# Antibody Fv designs against UPF0235 protein E6J61_01705

The target was UPF0235 protein E6J61_01705 from a Deltaproteobacteria bacterium.

Target sequence: MGNDLELRIRAQPGARQTEVNGLHGELLKIRVRARAIEGAANEALLEFLADELQVPRGRCELVSGEKHREKRILVREAPRAHCESVLARWAAQGRTSS

Starting Fv, with VH and VL each numbered sequentially: VH: QVQLVQSGAEVKKPGSSVKVSCKASGGTYNNYRISWVRQAPGQGLEWMGWIIMLNGTTNYAQKFQGRVIITADESSNTAYMELNSLKSEDTAVYYCAKSGLSFYQYLDDDDDKNYMIWGQGTMVTVSS VL: DIVLTQTPLSLPVSLGDQASISCRSSQSVVEIFGYTYLHWYLQKPGQSPKLLIYKASNRASGVPDRFSGSGSGTDFTLKISRVEAEDLGVYFCSQDNGGKTMTFGAGTKLELK

Here is the predicted structure of the unmutated complex.
């Protein structure tokens, strides 16, 4: 059974640290420690996601949105128990604001 | 199997408010979005807004902004839609519908992330 | 907002006929990993809408193989190879614009001549 996971992200460049910042509609907002929405910001985002999901960096691939704030990311072989726990935590991080 | 059960039909006077409930059963509460859609007699479907059950985030259709309030009670797996300042043209069947959160998808799942499972509908009649 | 335009709005048929319903989108419908997030629902009189086709071409559980969906981008089609009495009702296409807002086609009423 495949465990390939797609994520839909709204990236916010220029943060002091890369961190999840709640939901914007159905997109996961992530502040990214980098100046721009490309290159270094994309690598920082992929490294952050790999670390949070406890998967090797090489399993995280930017599928679309290389130069746009709205990005689609494929995470191959994302273990369901851990990753679904992380996804639920991420979705809850904006509960105090609507 | 997930099911959505809505509160019963209501008859309201113009100027009043209505609050319709939608209880989800047979699934997890924290990974679902509940949308509210209405259908006036003989008319098509009109999206009103949605709520993400886990964190209470809402998005309202512009037509209903300022008149609709969508809320959730996590402990009872129930969403609510309140429509204020009712007018006769608000007479409609009001549906809730459940879908998954779209910010993620396991590609091999046959789950309902981006399509809807509908409740049975609640008729709201506004008449003087 | 993405506008979905269904044609025809009324489709009179005889039982056993083929039927074809068009849904045209004002913008390309969201596509994720090759799947186009355009769905079809059937609403019978007095009932809530029920999922018929999801992701442009996939039949929902329990839907007979006489129903098929096709299309991508802006042009989508639902076909019924042989209309049966249980197929009568109003057909809606829908899309969710990547989870931001939802829109529905105006509906196509499949009815007996």
């Amino acid at each position: 059974m495949g465990n390939d996971l797609e994520l839909r992200i709204r990236a916010q460049p220029g943060a002091r640290q890369t961190e999840v910042n709640g939901l914007h509609g159905e997109l996961l907002k992530i502040r990214v420690r980098a100046r721009a929405i490309e290159g270094a910001a994309n690598e920082a985002l992929l490294e952050f996601l790999a670390d949070e999901l406890q998967v090797p960096r090489g399993r995280c691939e930017l599928v679309s949105g290389e130069k746009h704030r709205e990005k689609r990311i494929l995470v191959r072989e994302a273990p369901r128990a851990h990753c679904e726990s992380v996804l639920a935590r991420w979705a809850a991080q904006g509960r105090t604001s609507s | 199997q997930v099911q959505l059960v809505q509160s019963g039909a209501e008859v309201k006077k113009p100027g009043s408010s209505v609050k319709v409930s939608c209880k989800a059963s047979g699934g997890t509460y924290n990974n679902y979005r509940i949308s509210w859609v209405r259908q006036a007699p003989g008319q098509g479907l009109e999206w009103m807004g949605w709520i993400i059950m886990l964190n209470g985030t809402t998005n309202y259709a512009q037509k209903f902004q300022g008149r609709v309030i969508i809320t959730a009670d996590e402990s009872s797996n129930t969403a609510y839609m309140e429509l204020n300042s009712l007018k006769s043209e608000d007479t409609a069947v009001y549906y809730c519908a459940k879908s998954g959160l779209s910010f993620y998808q396991y590609l091999d799942d046959d789950d309902d992330k981006n399509y809807m499972i509908w409740g049975q509908g609640t008729m709201v009649t506004v008449s003087s | 907002d993405i506008v979905l335009t269904q044609t025809p709005l009324s489709l009179p048929v005889s039982l056993g006929d083929q039927a074809s319903i068009s849904c045209r989108s004002s913008q390309s419908v969201v596509e994720i990993f090759g799947y186009t997030y355009l769905h079809w629902y059937l609403q019978k009189p007095g009932q809530s809408p029920k999922l018929l086709i999801y992701k442009a071409s996939n039949r929902a559980s329990g839907v007979p193989d006489r129903f098929s969906g096709s299309g991508s981008g802006t042009d989508f089609t639902l076909k019924i190879s042989r209309v049966e009495a249980e197929d009568l009702g109003v057909y809606f296409c829908s899309q969710d614009n990547g989870g931001k807002t939802m829109t529905f086609g105006a509906g196509t009423k499949l009815e007996l001549k």

All structures and binding outcomes here were computational predictions, and none was measured.

## Step 1: VH L101I and Y106F

In CDR-H3, VH Leu101 grazed the target's Ala91. VH Tyr106 lay against the target's Asn3, Leu5, Ala78, Arg80 and Glu84, hydrogen bonding to the Ala78 backbone.

The variant scored level with the starting design and was not kept. VH Ile101 reached the target's Leu23, while VH Phe106, lacking a hydroxyl, lost the Ala78 bond but met Leu87. These gains and losses may have canceled out.

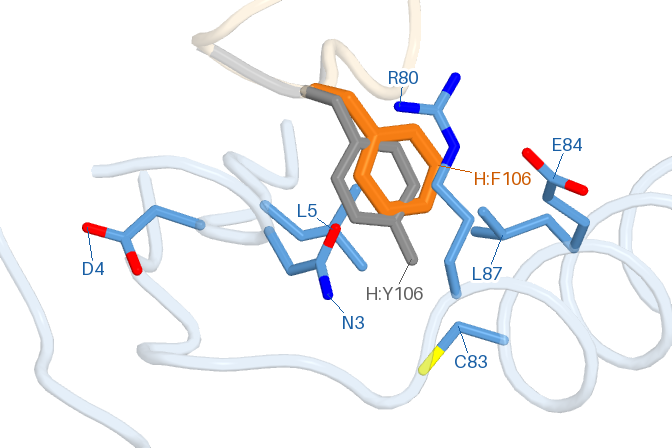
VH Y106F near target Leu5, Arg80, Glu84 and Leu87, with the old side chain gray, the new one orange and target residues blue. Here and below, any dashes link polar atoms that lie close in one sampled model; a bond that most other predictions lack is treated as absent in the text.

## Step 2: VH F103G and Q105E

VH Phe103 in CDR-H3 sat among the target's Leu23, Leu27, Leu28, Leu87 and Ala91, and formed main-chain hydrogen bonds with Arg8 and Glu26. VH Gln105 paired its backbone with that of the target's Glu6.

This design was predicted to bind far worse, and no reliable complex emerged. Glycine would empty the hydrophobic pocket and loosen the loop, while glutamate would add negative charge near the target's Glu6. Either could have contributed.

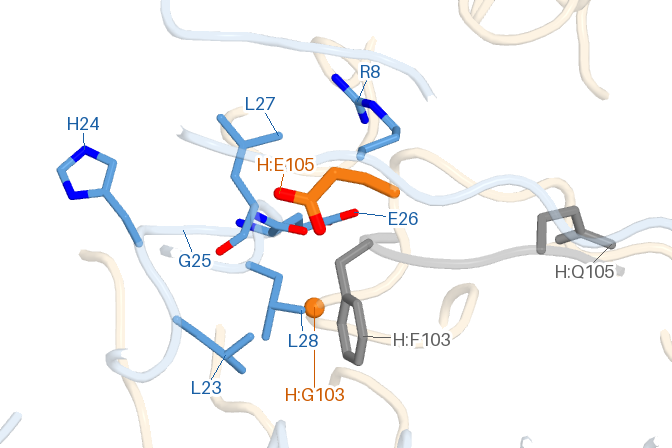
VH F103G and Q105E, overlaid on the earlier pose, near target Leu23, Glu26, Leu27 and Leu28.

## Step 3: VH F103G and Y104D

The same glycine mutation was combined with one at VH Tyr104, whose ring rested on the target's Leu5 and Leu87.

The result was a far poorer predicted binder, with no dependable pose. Removing neighboring aromatic rings probably stripped the loop of its hydrophobic anchor, and aspartate would be costly to bury between leucines.

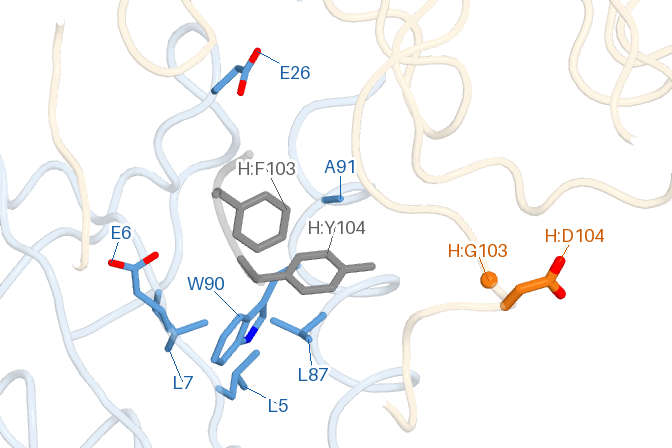
VH F103G and Y104D, overlaid on the earlier pose, near target Leu5, Leu87 and Ala91.

## Step 4: VH T57L and Y106W, VL E31D and G98Q

VH Thr57 in CDR-H2 had no stable contact, and VH Tyr106 spanned the target's N-terminal segment and helix. VL Glu31 in CDR-L1 brushed the target's Arg72, while the backbone of VL Gly98 in CDR-L3 hydrogen bonded to Arg8.

The combination scored above the starting design and became the best design so far. VH Trp106 covered the tyrosine's patch plus the target's Asp4 and Cys83, and hydrogen bonded to Glu84, as VH Tyr104 now did. VL Gln98 lay against the target's Glu26, VH Leu57 skimmed Arg95, and VL Asp31 made no lasting contact. The broader indole ring plausibly helped, but its share could not be separated from the rest.

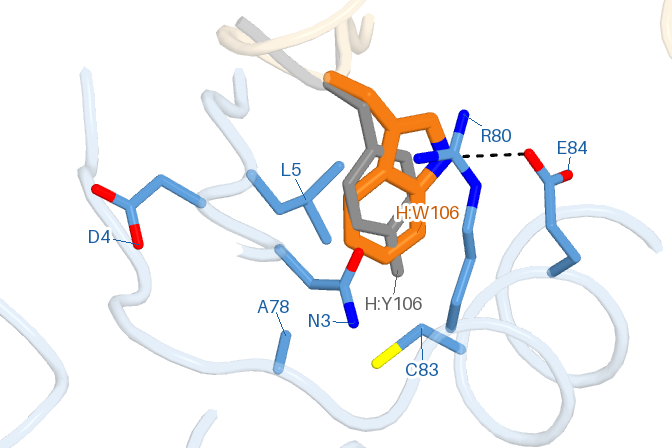
VH Y106W among target Asp4, Leu5, Arg80, Cys83 and Glu84.

## Step 5: VH Y29F and D109G

VH Tyr29 in CDR-H1 touched the target's Glu84, and VH Asp109 in CDR-H3 formed a salt bridge with Arg80.

Predicted binding was essentially unchanged, so the step 4 design stayed. Neither new residue held a contact. Both lost interactions therefore seemed dispensable, perhaps because water competes for exposed polar groups.

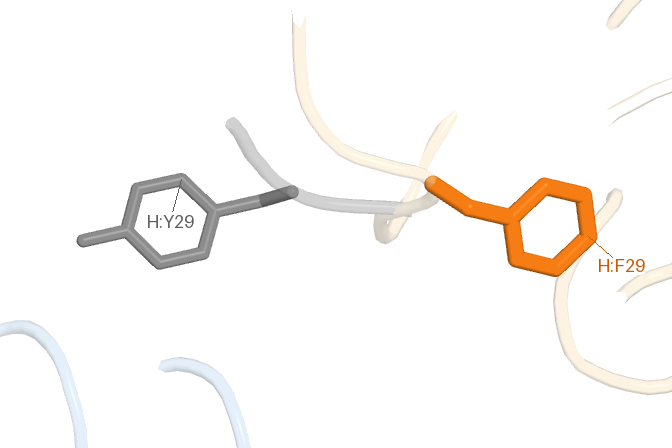
VH Y29F, with the old binder overlaid on the new pose and no target residue close enough to draw.

## Step 6: VL F33R and Y35H

In CDR-L1, VL Phe33 lay across the target's Arg8, Leu27, Glu70 and Lys71. VL Tyr35 packed against the target's Arg8 and Arg72 and hydrogen bonded to Glu6 and Arg72.

The pair scored below the best design so far. Neither replacement kept a stable contact. Arginine probably made a poor substitute for a flat, neutral ring on a surface already rich in basic residues.

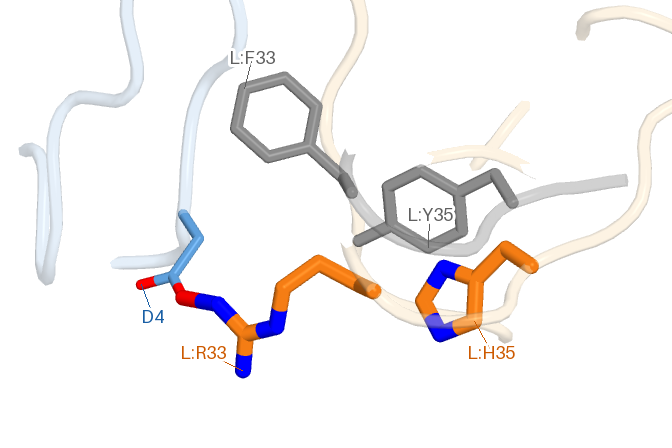
VL F33R and Y35H with target Asp4, the old binder overlaid on the new pose.

## Step 7: VH N55Q and F103E, VL D96F

VH Asn55 in CDR-H2 touched the target's Ala92 and hydrogen bonded to the Ala91 backbone. VH Phe103 filled the leucine pocket, and VL Asp96 in CDR-L3 had no steady partner.

The variant was predicted to bind much worse and could not be placed with confidence. Burying a carboxylate among leucines was the likeliest problem, although it was not tested alone.

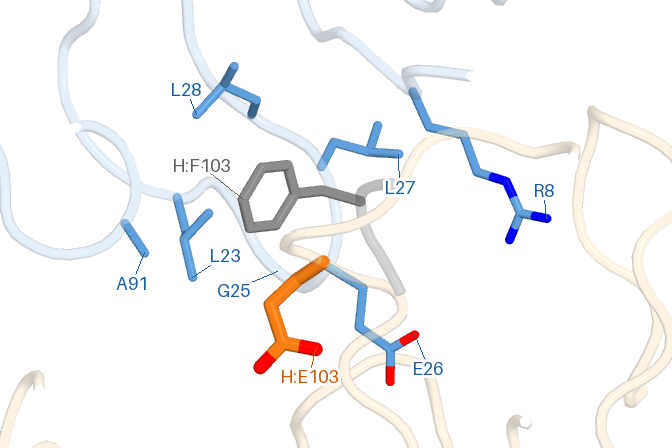
VH F103E, overlaid on the earlier pose, near target Leu23, Leu27, Leu28 and Ala91.

## Step 8: VH N55E, L101Y, F103Y and Y104L

VH Asn55 and VH Leu101 bordered the target's Ala91, and VH Phe103 occupied the pocket. VH Tyr104 contacted the target's Leu5, Leu87 and Glu84.

This was a poorer predicted binder than the best design so far. VH Tyr103 stayed in the pocket and hydrogen bonded to the target's Leu87 backbone, but lost the main-chain bond to Glu26. VH Leu104 gained the target's Leu7 and gave up Glu84, VH Glu55 lost the Ala91 bond, and VH Tyr101 only grazed Ala88. The added hydroxyl at VH position 103 may have shifted the loop, though any of the mutations could have mattered.

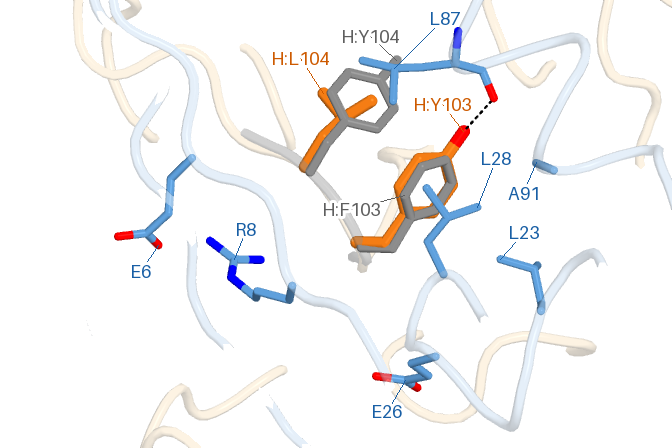
VH F103Y and Y104L near target Leu23, Glu26, Leu28 and Leu87.

## Step 9: VH N55R, F103R and D108K, VL F33S

VH Asn55 met the target's helix, VH Phe103 its pocket and VL Phe33 its strand surface. VH Asp108 in CDR-H3 formed a salt bridge with the target's Arg80.

The design scored far below the best design so far and yielded no trustworthy pose. It put charge into the nonpolar pocket, reversed a favorable charge pair and removed the CDR-L1 phenyl ring, all plausible causes.

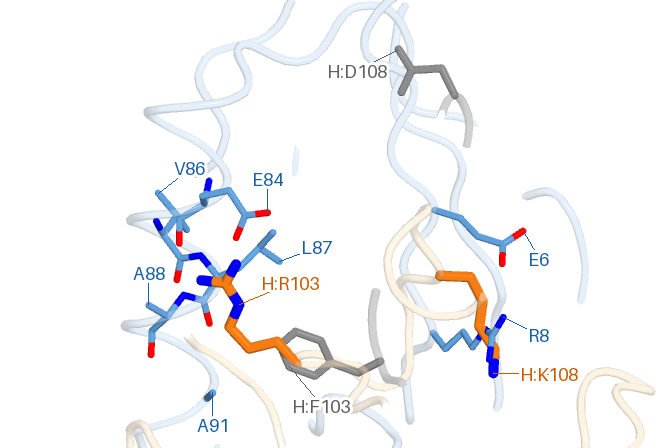
VH F103R and D108K, overlaid on the earlier pose, near target Glu84, Leu87 and Ala91.

## Step 10: VH N55R and D109E, VL F33Q and Y35E

VH Asn55 bonded to the target's Ala91 backbone, and VH Asp109 paired with Arg80. VL Phe33 and VL Tyr35 covered the strands around the target's Arg8.

Binding was predicted to be worse, despite new polar contacts. VL Gln33 hydrogen bonded to the target's Ser64 and Glu70 backbone, and VL Glu35 formed a salt bridge with Arg72. VH Arg55 bonded to the target's Ala92 backbone, and VH Glu109 retained Arg80. These apparently did not repay the lost packing, including that over the target's Arg8.

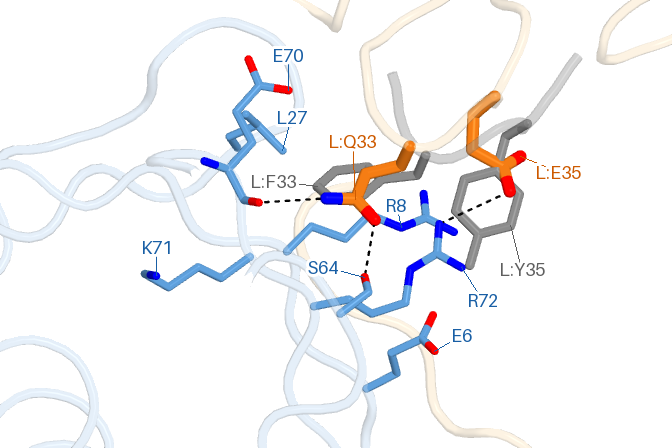
VL F33Q and Y35E near target Arg8, Ser64, Glu70 and Arg72.

## Step 11: VH Y104D and VL Q98F

VH Tyr104 covered the target's Leu5 and Leu87 and bonded to Glu84. VL Gln98 rested on the target's Glu26.

A much poorer predicted binder resulted, without a credible pose. VH Phe103 was intact this time, which suggested that aspartate beside the target's leucines and Glu84 was harmful in itself, though the VL mutation could have shared the blame.

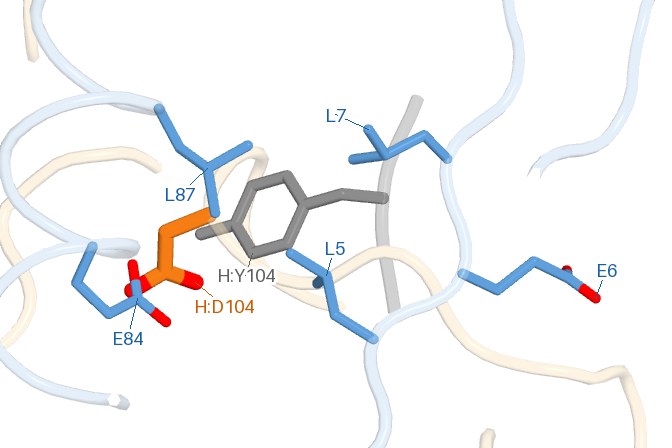
VH Y104D, overlaid on the earlier pose, near target Leu5, Glu84 and Leu87.

## Step 12: VL F33D and G99S

VL Phe33 packed over the target's Arg8, Leu27, Glu70 and Lys71, while VL Gly99 in CDR-L3 skimmed Glu26.

The variant scored below the best design so far. VL Ser99 gained hydrogen bonds to the target's Glu26, but VL Asp33 only brushed Arg72, and VL Tyr35 lost its bonds to Glu6 and Arg72. With either charge or a neutral polar group faring poorly at VL position 33, the ring's packing seemed to be what counted.

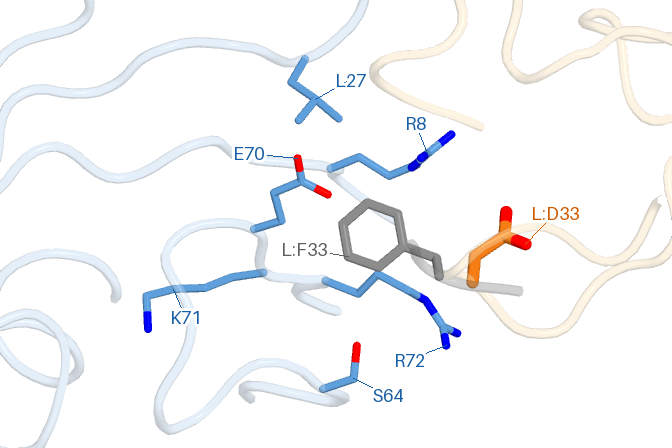
VL F33D near target Arg8, Leu27, Glu70 and Arg72.

## Step 13: VH Y29S and VL K100Y

VH Tyr29 touched the target's Glu84, and VL Lys100 in CDR-L3 barely reached Gly25.

The design scored about the same and was not adopted. VL Tyr100 settled on the target's Gly25, while VH Ser29 and VH Tyr104 were left without contact to Glu84. As in step 5, VH Tyr29 appeared to contribute little.

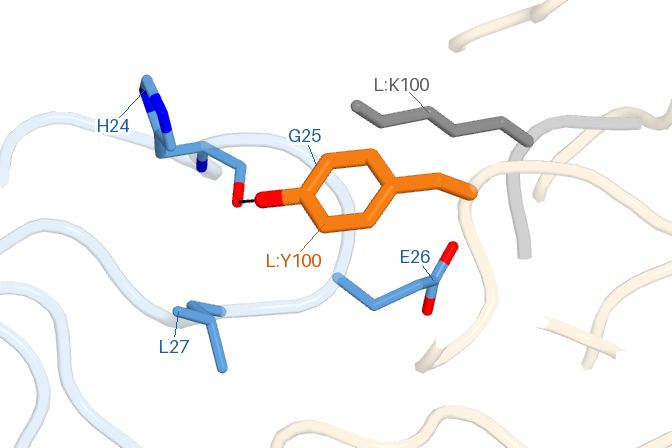
VL K100Y beside target His24, Gly25 and Glu26.

## Step 14: VH N31L and N55S

VH Asn31 in CDR-H1 hydrogen bonded to the target's Glu84 and touched Ala88. VH Asn55 contacted the target's Ala91 backbone and Ala92.

This pair was predicted to bind far better and became the best design so far. VH Leu31 packed against the target's Leu87, Ala88 and Ala91, and VH Ser55 stayed on Ala92. Hydrogen bonds to the target's Glu84, Ala91 and Arg72 were lost. Leucine probably suited this nonpolar helix face better than asparagine, extending the hydrophobic cluster around VH Phe103, although the smaller serine may also have helped.

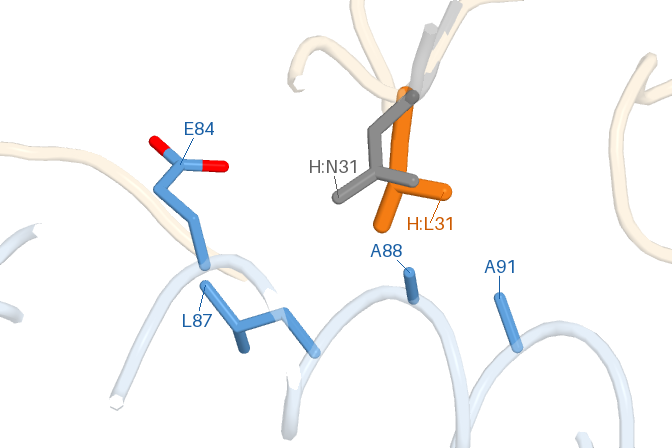
VH N31L beside target Glu84, Leu87, Ala88 and Ala91.

## Step 15: VH L54W, F103Y and L107R, VL G99R

VH Leu54 in CDR-H2 touched the target's Ala88, and VH Phe103 held the pocket. VH Leu107 lay on the target's Asp4 and Glu6, pairing with the Asp4 backbone, and VL Gly99 grazed Glu26.

The variant scored far below the step 14 design. VH Tyr103 again gained the bond to the target's Leu87 backbone and lost that to Glu26. VH Arg107 formed a salt bridge with the target's Glu6 but approached Arg72. VH Trp54 bonded to the target's Ala88 backbone, and VL Arg99 rested on Glu26. Charge repulsion and a poorer pocket fit may have contributed, but the contacts did not explain so large a drop.

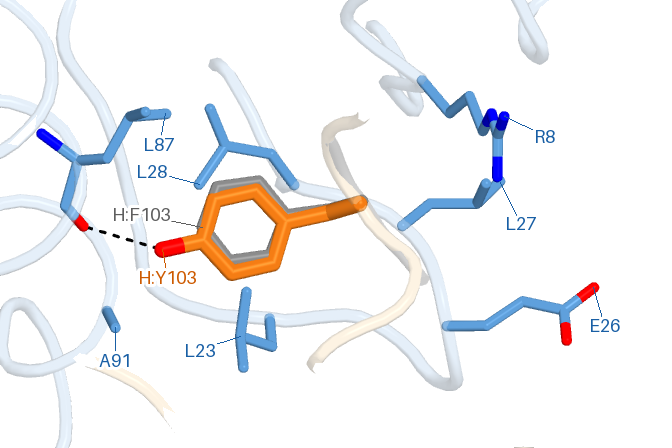
VH F103Y among target Leu23, Glu26, Leu28 and Leu87.

## Step 16: VL I32V, Y35D and N97L

In CDR-L1, VL Ile32 touched the target's Glu70, and VL Tyr35 now only packed against Arg8. VL Asn97 in CDR-L3 had no stable contact.

The result was a better predicted binder and became the best design so far. VL Asp35 formed a salt bridge with the target's Arg8, VL Val32 kept Glu70, and VL Leu97 found no partner. The new charge pair was the likeliest gain, though it was not isolated. Glutamate here in step 10 had paired with the target's Arg72 instead, in a design lacking VL Phe33.

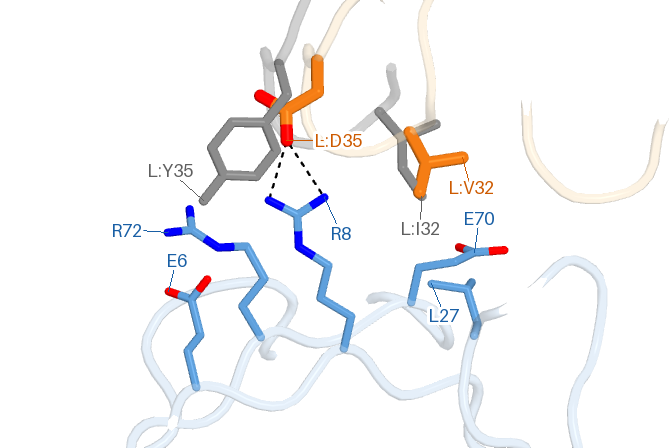
VL Y35D and I32V near target Arg8, Glu70 and Arg72.

## Step 17: VH F103S, D108L and D109S, VL F33N

VH Phe103 filled the pocket, VH Asp108 brushed the target's Asn3, and VH Asp109 paired with Arg80. VL Phe33 covered the target's Arg8, Glu70, Lys71 and Arg72.

The design was predicted to bind far worse, and no convincing complex formed. Exchanging both phenyl rings for small polar groups probably mattered most, since losing VH Asp109 had been tolerated in step 5.

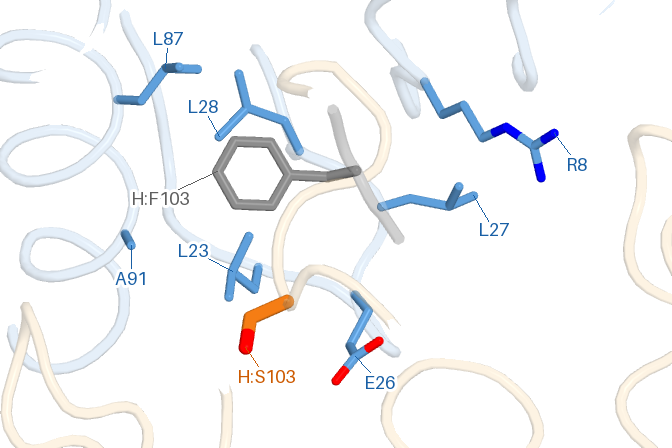
VH F103S, overlaid on the earlier pose, near target Leu23, Leu27, Leu28 and Leu87.

## Step 18: VH S102K, F103Y and D109Q

VH Ser102 in CDR-H3 hydrogen bonded to the target's Glu26 through both backbone and side chain. VH Phe103 sat in the pocket, and VH Asp109 paired with the target's Arg80.

The variant scored below the best design so far. VH Lys102 merely lay against the target's Glu26, forming no salt bridge. VH Tyr103 kept its main-chain bonds and bonded to the target's Leu87 backbone, but lost Ala91. VH Gln109 grazed the target's Arg80, which VH Asp108 took over. The lost serine bonds and the hydroxyl in the pocket were both plausible costs.

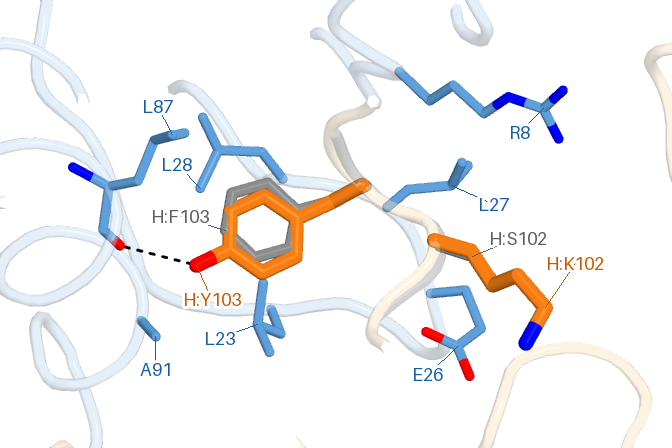
VH F103Y and S102K near target Glu26, Leu28, Leu87 and Ala91.

## The overall best design

The step 16 design was the best overall and was predicted, with a confidently modelled interface, to bind far better than the start. It carried VH N31L, N55S, T57L and Y106W, and VL E31D, I32V, Y35D, N97L and G98Q.

Final Fv: VH: QVQLVQSGAEVKKPGSSVKVSCKASGGTYNLYRISWVRQAPGQGLEWMGWIIMLSGLTNYAQKFQGRVIITADESSNTAYMELNSLKSEDTAVYYCAKSGLSFYQWLDDDDDKNYMIWGQGTMVTVSS VL: DIVLTQTPLSLPVSLGDQASISCRSSQSVVDVFGDTYLHWYLQKPGQSPKLLIYKASNRASGVPDRFSGSGSGTDFTLKISRVEAEDLGVYFCSQDLQGKTMTFGAGTKLELK

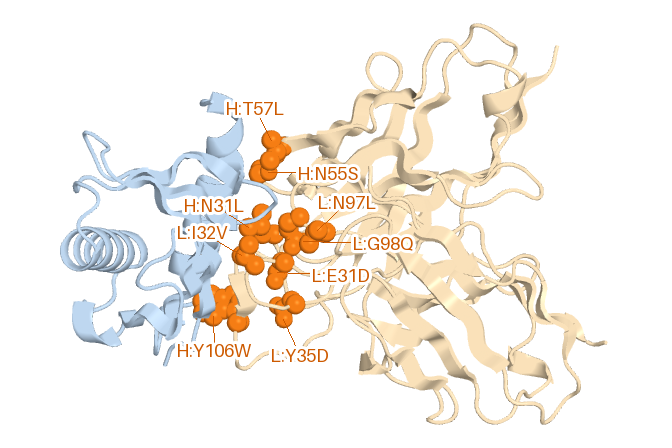
The final complex, with the target pale blue, the binder pale orange and side chains that differ from the start as orange spheres.

## What the predictions favored

The predictions favored a CDR-H3 that ran along the target's N-terminal strand, with VH residues 103, 105 and 107 pairing their backbones with Arg8, Glu6 and Asp4. VH Phe103 anchored it in the target's pocket of Leu23, Leu27, Leu28, Leu87 and Ala91. Around that anchor, the preferred side chains were tyrosine at VH 104 over the target's Leu5 and Leu87, tryptophan at VH 106 between its N-terminal segment and helix, and leucine at VH 31 on the nonpolar helix face. Small serines suited VH 55 beside the target's Ala92 and VH 102 beside Glu26.

On the target's charged strand surface, the models favored VL Phe33 for packing, with VL Asp31 and VL Asp35 both forming salt bridges to Arg8. VH positions 29 and 109 and VL position 100 looked tolerant.

Because mutations always came in groups, these preferences remained inferences. The predictions argued against small or charged residues at VH 103, and even tyrosine there appeared only in poorer designs. They also disfavored aspartate at VH 104 and polar or charged replacements for VL Phe33. Extra hydrogen bonds or salt bridges did not rescue designs that gave up this packing.